Substitutions in a nanobody against a Leptospira HicB-like antitoxin

The surface that the nanobody covered had two chemical characters. On one side lay strands and loops rich in aspartate and glutamate, and on the other a helical face with exposed aromatic and aliphatic side chains. It belonged to a protein from Leptospira containing a HicB-like antitoxin domain. All structures, and all judgments of whether binding rose, fell or held, were computed rather than measured.

Target sequence: MISYPAILTEDKNEGGYTVEFPDLPGCITEGDTLEEALAFAKDALLLYLESIDSRKIKIPRPSERKGKNVFQIRPERKSGLRFS

Starting nanobody: QVQLVESGGGLVQAGGSLRLSCAASGNLSFFVRYGWYRQTPGSQRELVATIRIMRFVSAGNTNYVDSVKGRFTISGDNAKNTVYLQMSSLKPEDTAVYYCNLGQRLSGGRPKEKYWGQGTQVTVSS

Folding the sequences together gives this model.
Amino acid sequence: MISYPAILTEDKNEGGYTVEFPDLPGCITEGDTLEEALAFAKDALLLYLESIDSRKIKIPRPSERKGKNVFQIRPERKSGLRFS
Amino acid sequence: QVQLVESGGGLVQAGGSLRLSCAASGNLSFFVRYGWYRQTPGSQRELVATIRIMRFVSAGNTNYVDSVKGRFTISGDNAKNTVYLQMSSLKPEDTAVYYCNLGQRLSGGRPKEKYWGQGTQVTVSS
Repeated sequence: MISYPAILTEDKNEGGYTVEFPDLPGCITEGDTLEEALAFAKDALLLYLESIDSRKIKIPRPSERKGKNVFQIRPERKSGLRFS
Repeated sequence: QVQLVESGGGLVQAGGSLRLSCAASGNLSFFVRYGWYRQTPGSQRELVATIRIMRFVSAGNTNYVDSVKGRFTISGDNAKNTVYLQMSSLKPEDTAVYYCNLGQRLSGGRPKEKYWGQGTQVTVSS
């Protein structure tokens, strides 16, 4: 699976991390710790890509991006998220 | 920008059940966190349950305060942008105003957006 760069930003006021994908408009998630944020980033990426694909929206290609707060994320189902 | 409307509160006997609803409207992010909070006079609002909702897809992580585990269930209806709190085995100590809260993260490291509903009264008689 293709990986996408994610930018993790610590929320110094309320704690935790904001995760955003520069190539995927509106694909923003979070985690209370770095490890949780990375795990939720994998779930969010997969679900976002499936959602835009099912809506027949073109899937953007990943850009190259580097930085201390940039992580390469592969789509993966890690959690048992449920919606009614 | 986002409005939250709670409903479903009321008077119920101990051991009974209620379902609270929180309908969201406005400019929702792809990922949002809903929470149910409750408050009694003279106290701060306390968290009851949370759910992470991803618009257009299913499943969300849930979390509960210990005092309601096994009795309360938070769930979502993505098509209606609505979350629910199913309350069962109600006790007099569950009497409170219940508030729906929505939080969503913004790009660029900006502070989270947070929204509150007006609250709905739940009264549990013995």

Residues were numbered sequentially along each chain, not by an antibody scheme. In the starting model, the binder's R33 in CDR1, R52 in CDR2, and R105 and K114 in CDR3 formed salt bridges with the acidic side. Its F30, M54, F56 and V57, along with framework residue N61, lay against the helical face.

The first mutant carried G108D in CDR3, where the glycine backbone had made a hydrogen bond to target E20. It ranked worse than the starting design and was set aside. No reliable pose emerged, but a carboxylate so near a glutamate was probably repelled, and the loop may have needed glycine's flexibility.

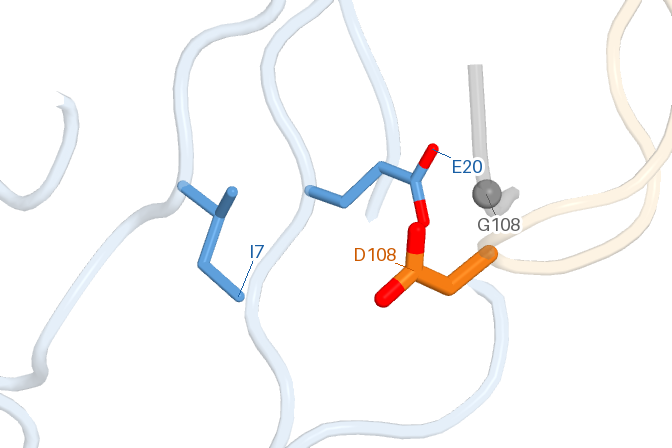
G108D is shown near target I7 and E20, with the old side chain in gray, the new one in orange and target residues in blue. Here and below, any dashes link polar atoms that lie close in one sampled model; the text counts only contacts that most of the models share.

F31K replaced a CDR1 phenylalanine that had rested against target T29. This mutant was far inferior by the score, and its placement on the target was uncertain. A flexible, charged lysine was presumably a poor replacement for a flat ring at this spot, even with acidic residues nearby.

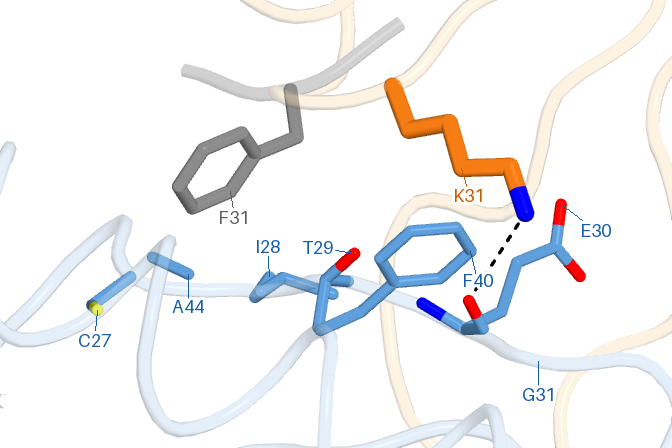
F31K is shown among target residues including T29, E30, F40 and A44.

In CDR2, R52Y changed an arginine that had formed a salt bridge with target E30 and leaned on target F40. The mutant ranked worse, and the complex could not be modelled with confidence. Tyrosine can lie against an aromatic ring but cannot pair with a negative charge, so the missing salt bridge was the likely cost.

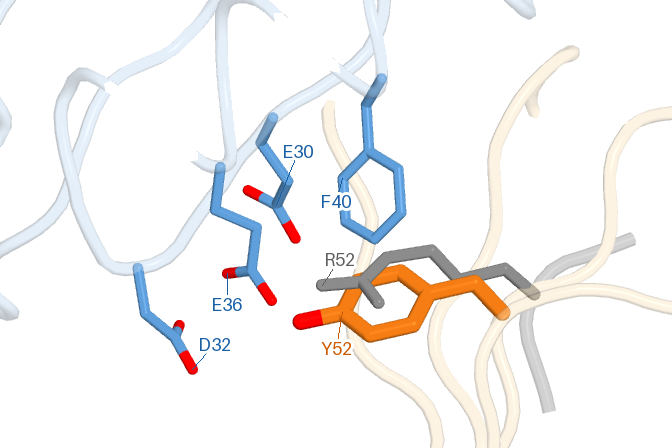
R52Y is shown with target E30, D32, E36 and F40.

R33L altered the CDR1 arginine that had bridged to target E30 and D32. It ranked far worse than the starting design. There was no dependable pose to inspect, but leucine, being shorter and nonpolar, would have had nothing to offer those carboxylates.

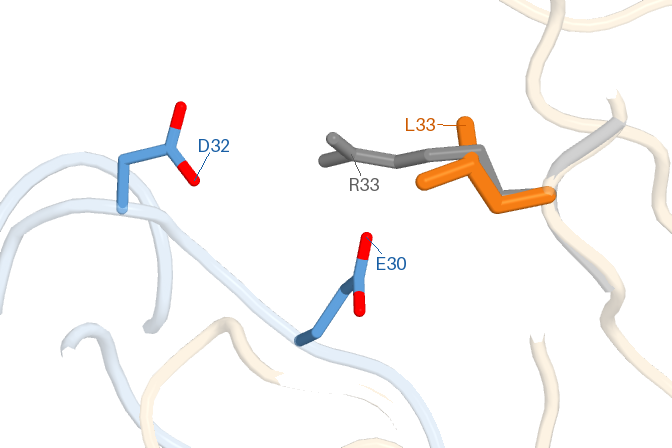
R33L is laid onto the earlier design's pose beside target E30 and D32.

The CDR3 lysine changed in K112Y had only grazed target D11, E14 and E30. By the score, the mutant was inferior. Tyrosine grazed the same residues, while packing against target E30 passed from binder R105 to binder R33. Because charges attract over a distance, the lysine may have contributed without close contact.

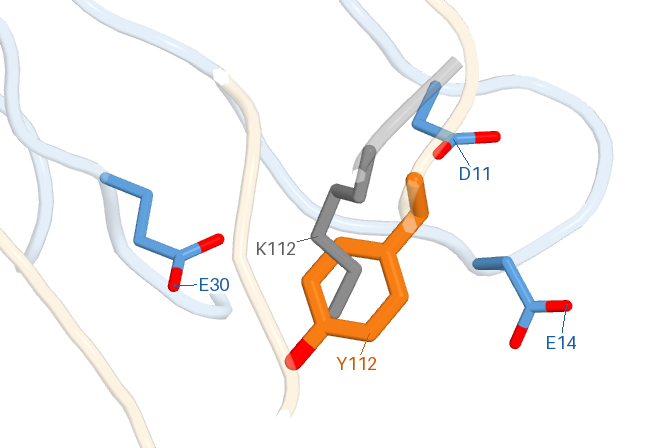
K112Y is shown with target D11, E14 and E30.

F30T put threonine in place of a CDR1 ring that had packed against target L47 and Y48. The mutant ranked worse, leaving the start as the best design so far. The pose shifted, and the threonine made a hydrogen bond to the backbone of target G26. That bond apparently did not repay the loss of phenylalanine's fit against the helix.

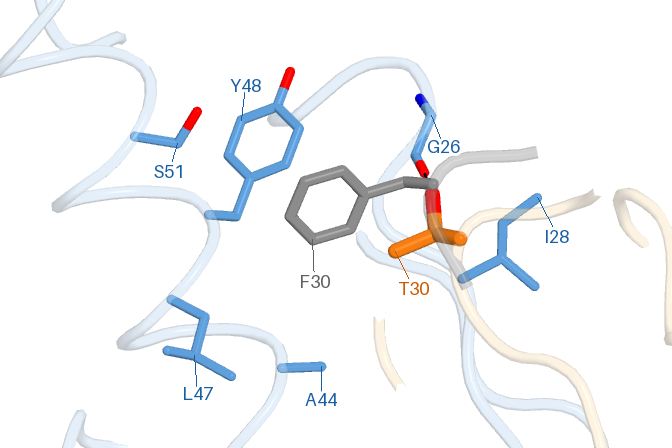
F30T is shown among target residues including G26, L47 and Y48.

F30L/F31G/S107A changed CDR1 and CDR3 together. Binder F30 had lain against target L47 and Y48, binder F31 had met target T29, and binder S107 had brushed target E20 and I28. The combination ranked far worse and yielded no trustworthy pose. Removing neighbouring rings plausibly took away too much packing surface, although the loss could not be assigned to any single substitution.

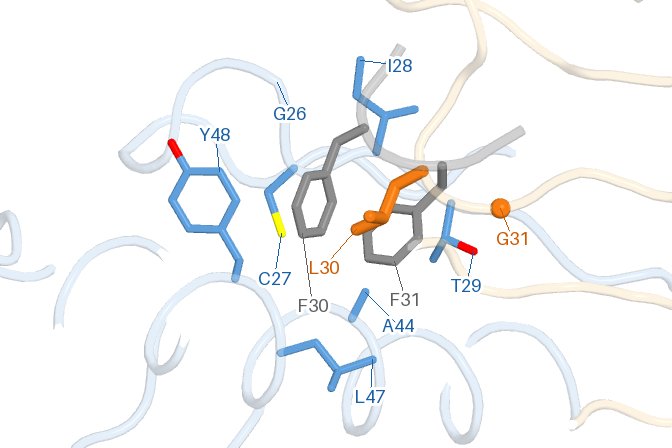
F30L and F31G are shown with target residues including T29, L47 and Y48.

I53E introduced a negative charge in CDR2, at an isoleucine with no consistent contact with the target. This mutant ranked better and became the best design so far, so E53 was carried forward. The glutamate made no lasting contact either, and the contacts did not explain the gain. An indirect effect on the loop, between binder R52 and M54, was one possibility.

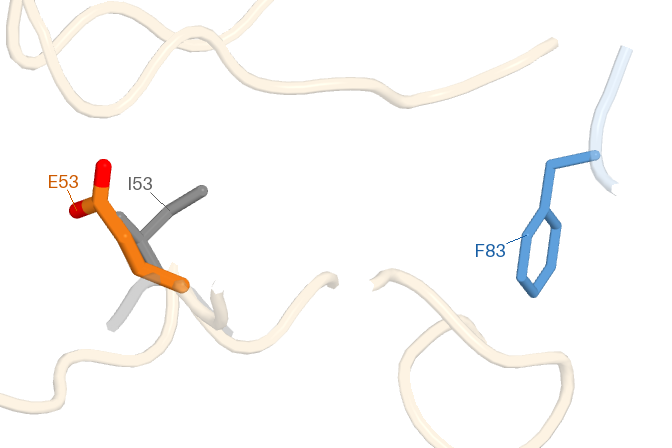
I53E is shown with target F83.

On that background came R55N/V57I/G109K. Binder R55 had lightly touched target L47, binder V57 now lacked a steady partner, and binder G109 had skimmed target T9 and E20. The mutant was far inferior by the score and could not be placed reliably. Such faint contacts did not account for the drop, though a change in the shape of CDR2 or CDR3 might have.

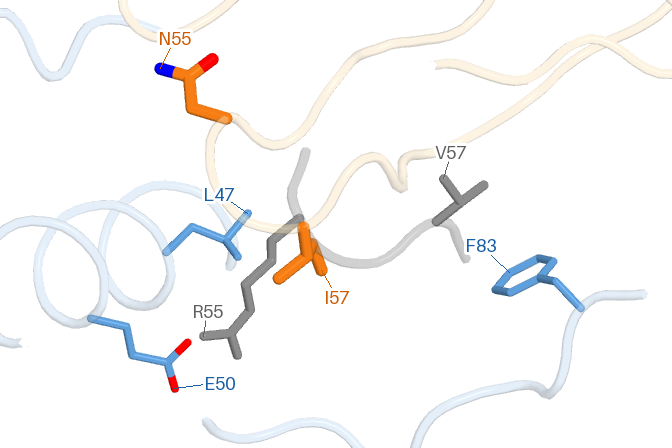
V57I and R55N are laid onto the earlier design's pose with target L47, E50 and F83.

In R33K/R55Y/G109K, the binder's R33 had held salt bridges to target E30 and D32, its R55 had just reached target L47, and its G109 had made glancing contact with target T9 and E20. The result ranked far worse, with no clear binding pose. Lysine keeps the charge of arginine but lacks the broad guanidinium group that can span neighbouring carboxylates. That may have mattered, but so may either accompanying substitution.

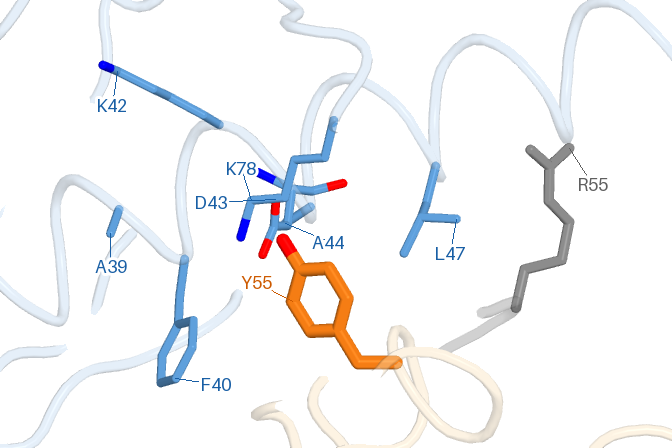
R55Y is laid onto the earlier design's pose near target residues including F40, D43 and L47.

F31H/V57A/S58D was also built on the I53E design. There, binder F31 had packed against target T29, A44 and L47, while binder V57 and S58 had no persistent contacts. The mutant ranked far better, and all three substitutions entered the best design so far. The new histidine made a hydrogen bond to target T29 and lay against target T29, E30 and F40. The alanine met target L47, and the aspartate found no steady partner.

Elsewhere, binder F30 and M54 gained packing with target A44, as did binder F56 with target S51, while binder R105 lost a hydrogen bond to target T18 and its salt bridge to target E30. A polar ring by the strand and a smaller side chain by the helix may have let the loops settle more closely, though this mutant alone could not divide the credit.

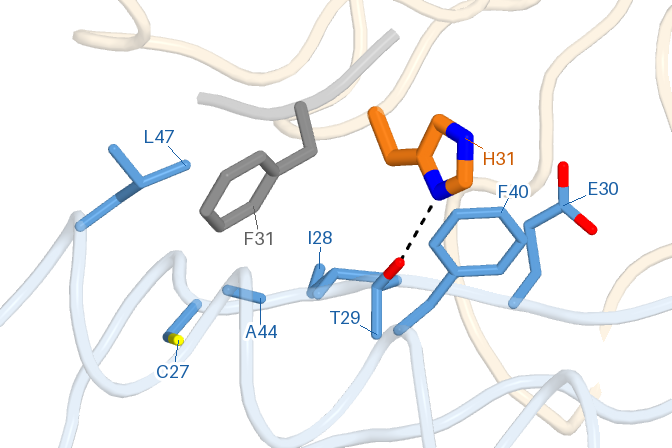
F31H is shown among target residues including T29, E30, F40, A44 and L47.

S29R/R105Q/G108F came next. Binder S29 had brushed target I28, and the backbone of binder G108 had bonded to target E20. Binder R105 had lain across target D11, T18 and E30, with a salt bridge to that aspartate and a hydrogen bond to the backbone of target G15. By the score, the mutant was far inferior. Its pose was unresolved, and either the lost charge at 105 or the added bulk at 29 or 108 could have been responsible.

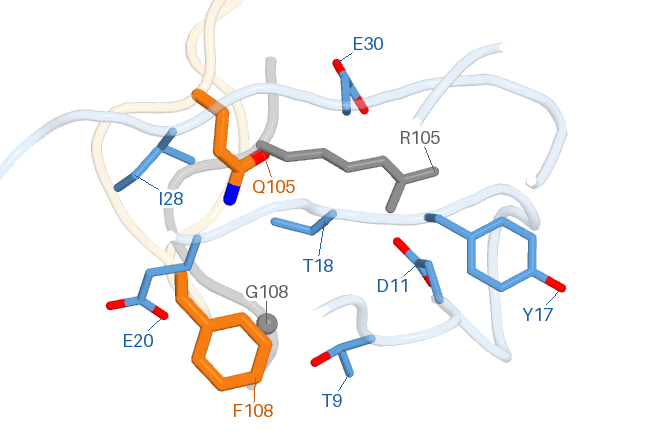
R105Q and G108F are shown with target residues including D11, T18, E20 and E30.

H31F restored the original phenylalanine in place of the histidine that had bonded to target T29 and also touched target E30 and F40. The reversion ranked worse, so histidine stayed. The pose moved, with the phenylalanine against target C27, T29, A44 and L47. Binder F30 left target A44 for L47 and S51, binder R55 settled on target L47, and binder R52 lost its salt bridges to target E30 and D32. This single substitution showed that histidine contributed in its own right, perhaps by holding the nanobody where those bridges could form.

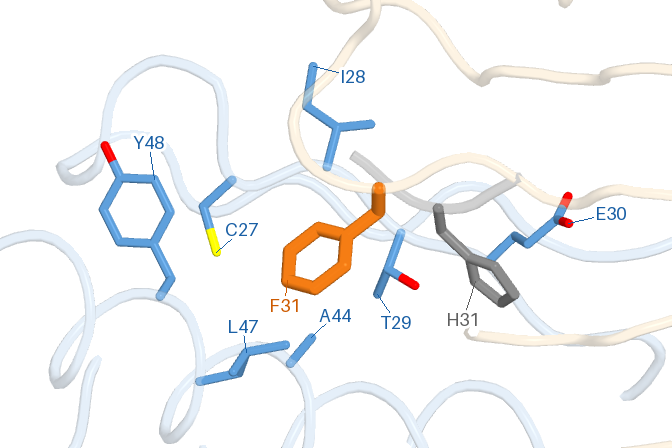
H31F is shown among target residues including C27, T29, A44 and L47.

R33Q/R52Y/R105Y exchanged three arginines for neutral residues. Binder R33 had paired with target E30 and D32, binder R52 with target E30, D32 and E36, and binder R105 with target D11. The mutant ranked far worse, and no convincing complex was predicted. It had probably lost much of its attraction to the acidic surface, in keeping with the single substitutions at 33 and 52.

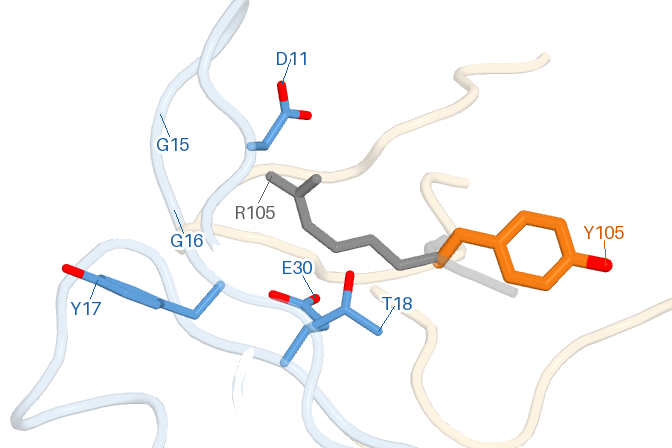
R105Y is laid onto the earlier design's pose near target residues including D11, G15, T18 and E30.

F30V replaced the ring that now sat against target I28, A44 and Y48. This mutant was far inferior by the score to the best design so far. Its position on the target remained uncertain, but valine, though hydrophobic, was probably too short to fill the space between strand and helix.

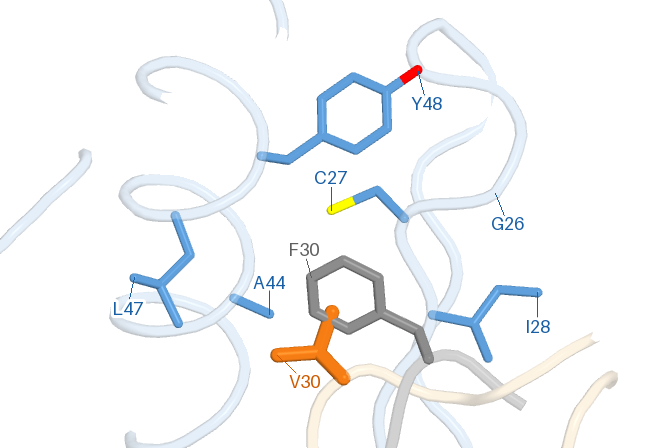
F30V is shown with target residues including I28, A44 and Y48.

F30Y added a hydroxyl to the same ring, in its place against target I28, A44 and Y48. It ranked far worse. Tyrosine kept those contacts and made a hydrogen bond to the backbone of target Y48, and binder R105 regained its salt bridge to target E30. The contacts therefore did not explain the result. Crowding, or the cost of stripping water from the hydroxyl, may have outweighed the new bonds.

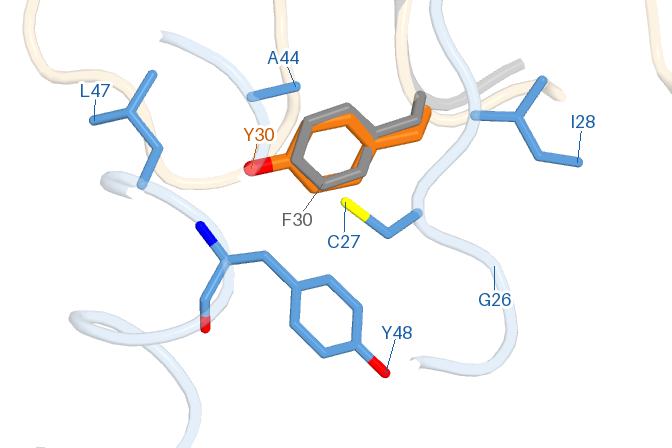
F30Y is shown beside target residues including I28, A44 and Y48.

H31F/R55L/L106G altered every CDR. Binder H31 had bonded to target T29 and packed with target E30 and F40, while binder R55 and L106 had only grazed target L47 and I28, respectively. The mutant ranked far worse and gave no credible pose. The reversion had cost less by itself, suggesting that one or both of the other substitutions added to the loss.

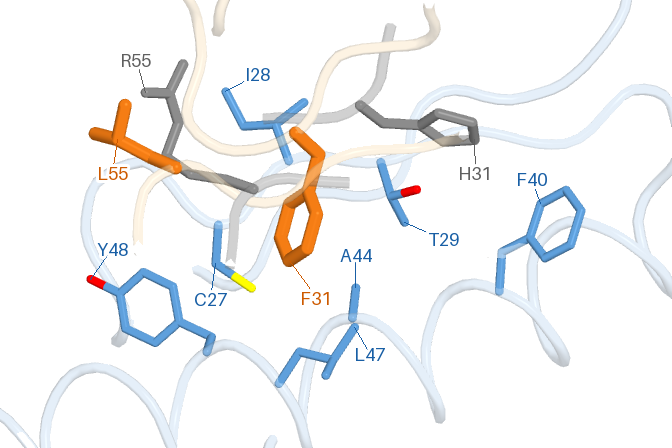
H31F and R55L are shown with target residues including T29, F40 and L47.

F56L changed a CDR2 phenylalanine that had rested on target S51. By the score, it was far inferior. Leucine touched target L47 as well as S51, so no lost partner explained the outcome. A broad, flat ring may simply have fitted this part of the helix better than a branched chain.

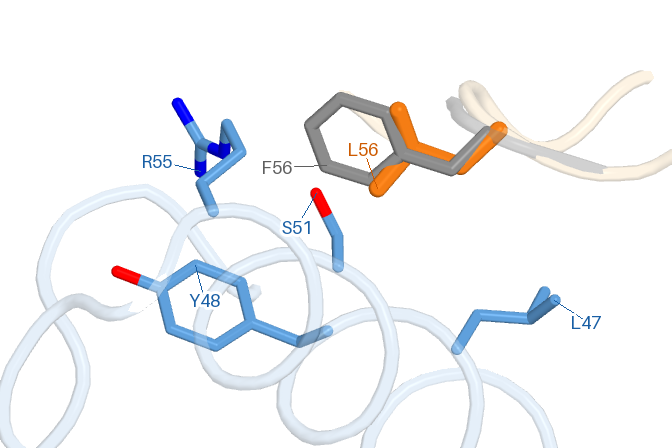
F56L is shown with target L47, Y48, S51 and R55.

The best design overall was F31H/I53E/V57A/S58D. It ranked far better than the starting nanobody, and its interface was predicted with confidence.

Final nanobody: QVQLVESGGGLVQAGGSLRLSCAASGNLSFHVRYGWYRQTPGSQRELVATIREMRFADAGNTNYVDSVKGRFTISGDNAKNTVYLQMSSLKPEDTAVYYCNLGQRLSGGRPKEKYWGQGTQVTVSS

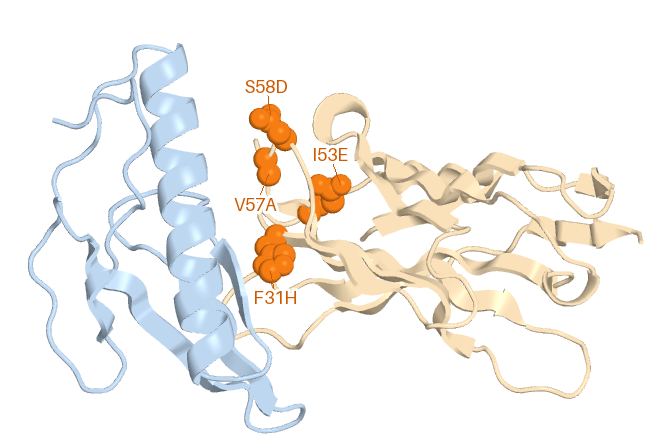
The whole final complex is shown with the target in pale blue, the binder in pale orange and the side chains that differ from the start as orange spheres.

Against the acidic side of this target, the predictions favored positive side chains: binder R33 at target E30 and D32, binder R52 at the same pair and target E36, binder R105 at target D11, and binder K114 at target E14. The evidence was most direct for 33 and 52, since 105 changed only in combinations and 114 was never varied. They also favored keeping lysine at binder position 112 and glycine at 108, whose backbone bonded to target E20.

Toward the helical face, the predictions favored particular shapes: phenylalanine at binder position 30 against target I28, A44 and Y48, histidine at 31 bonded to target T29, and phenylalanine at 56 on target S51. Binder M54 and A57 completed the packing around target L47, though the alanine's benefit was never isolated. Glutamate was preferred to isoleucine at binder position 53 without any steady contact. The changes to avoid were neutralizing the salt-bridging arginines, placing an acid beside target E20 or a lysine at binder position 31, trading the binder's rings for smaller side chains, and adding a hydroxyl to its F30.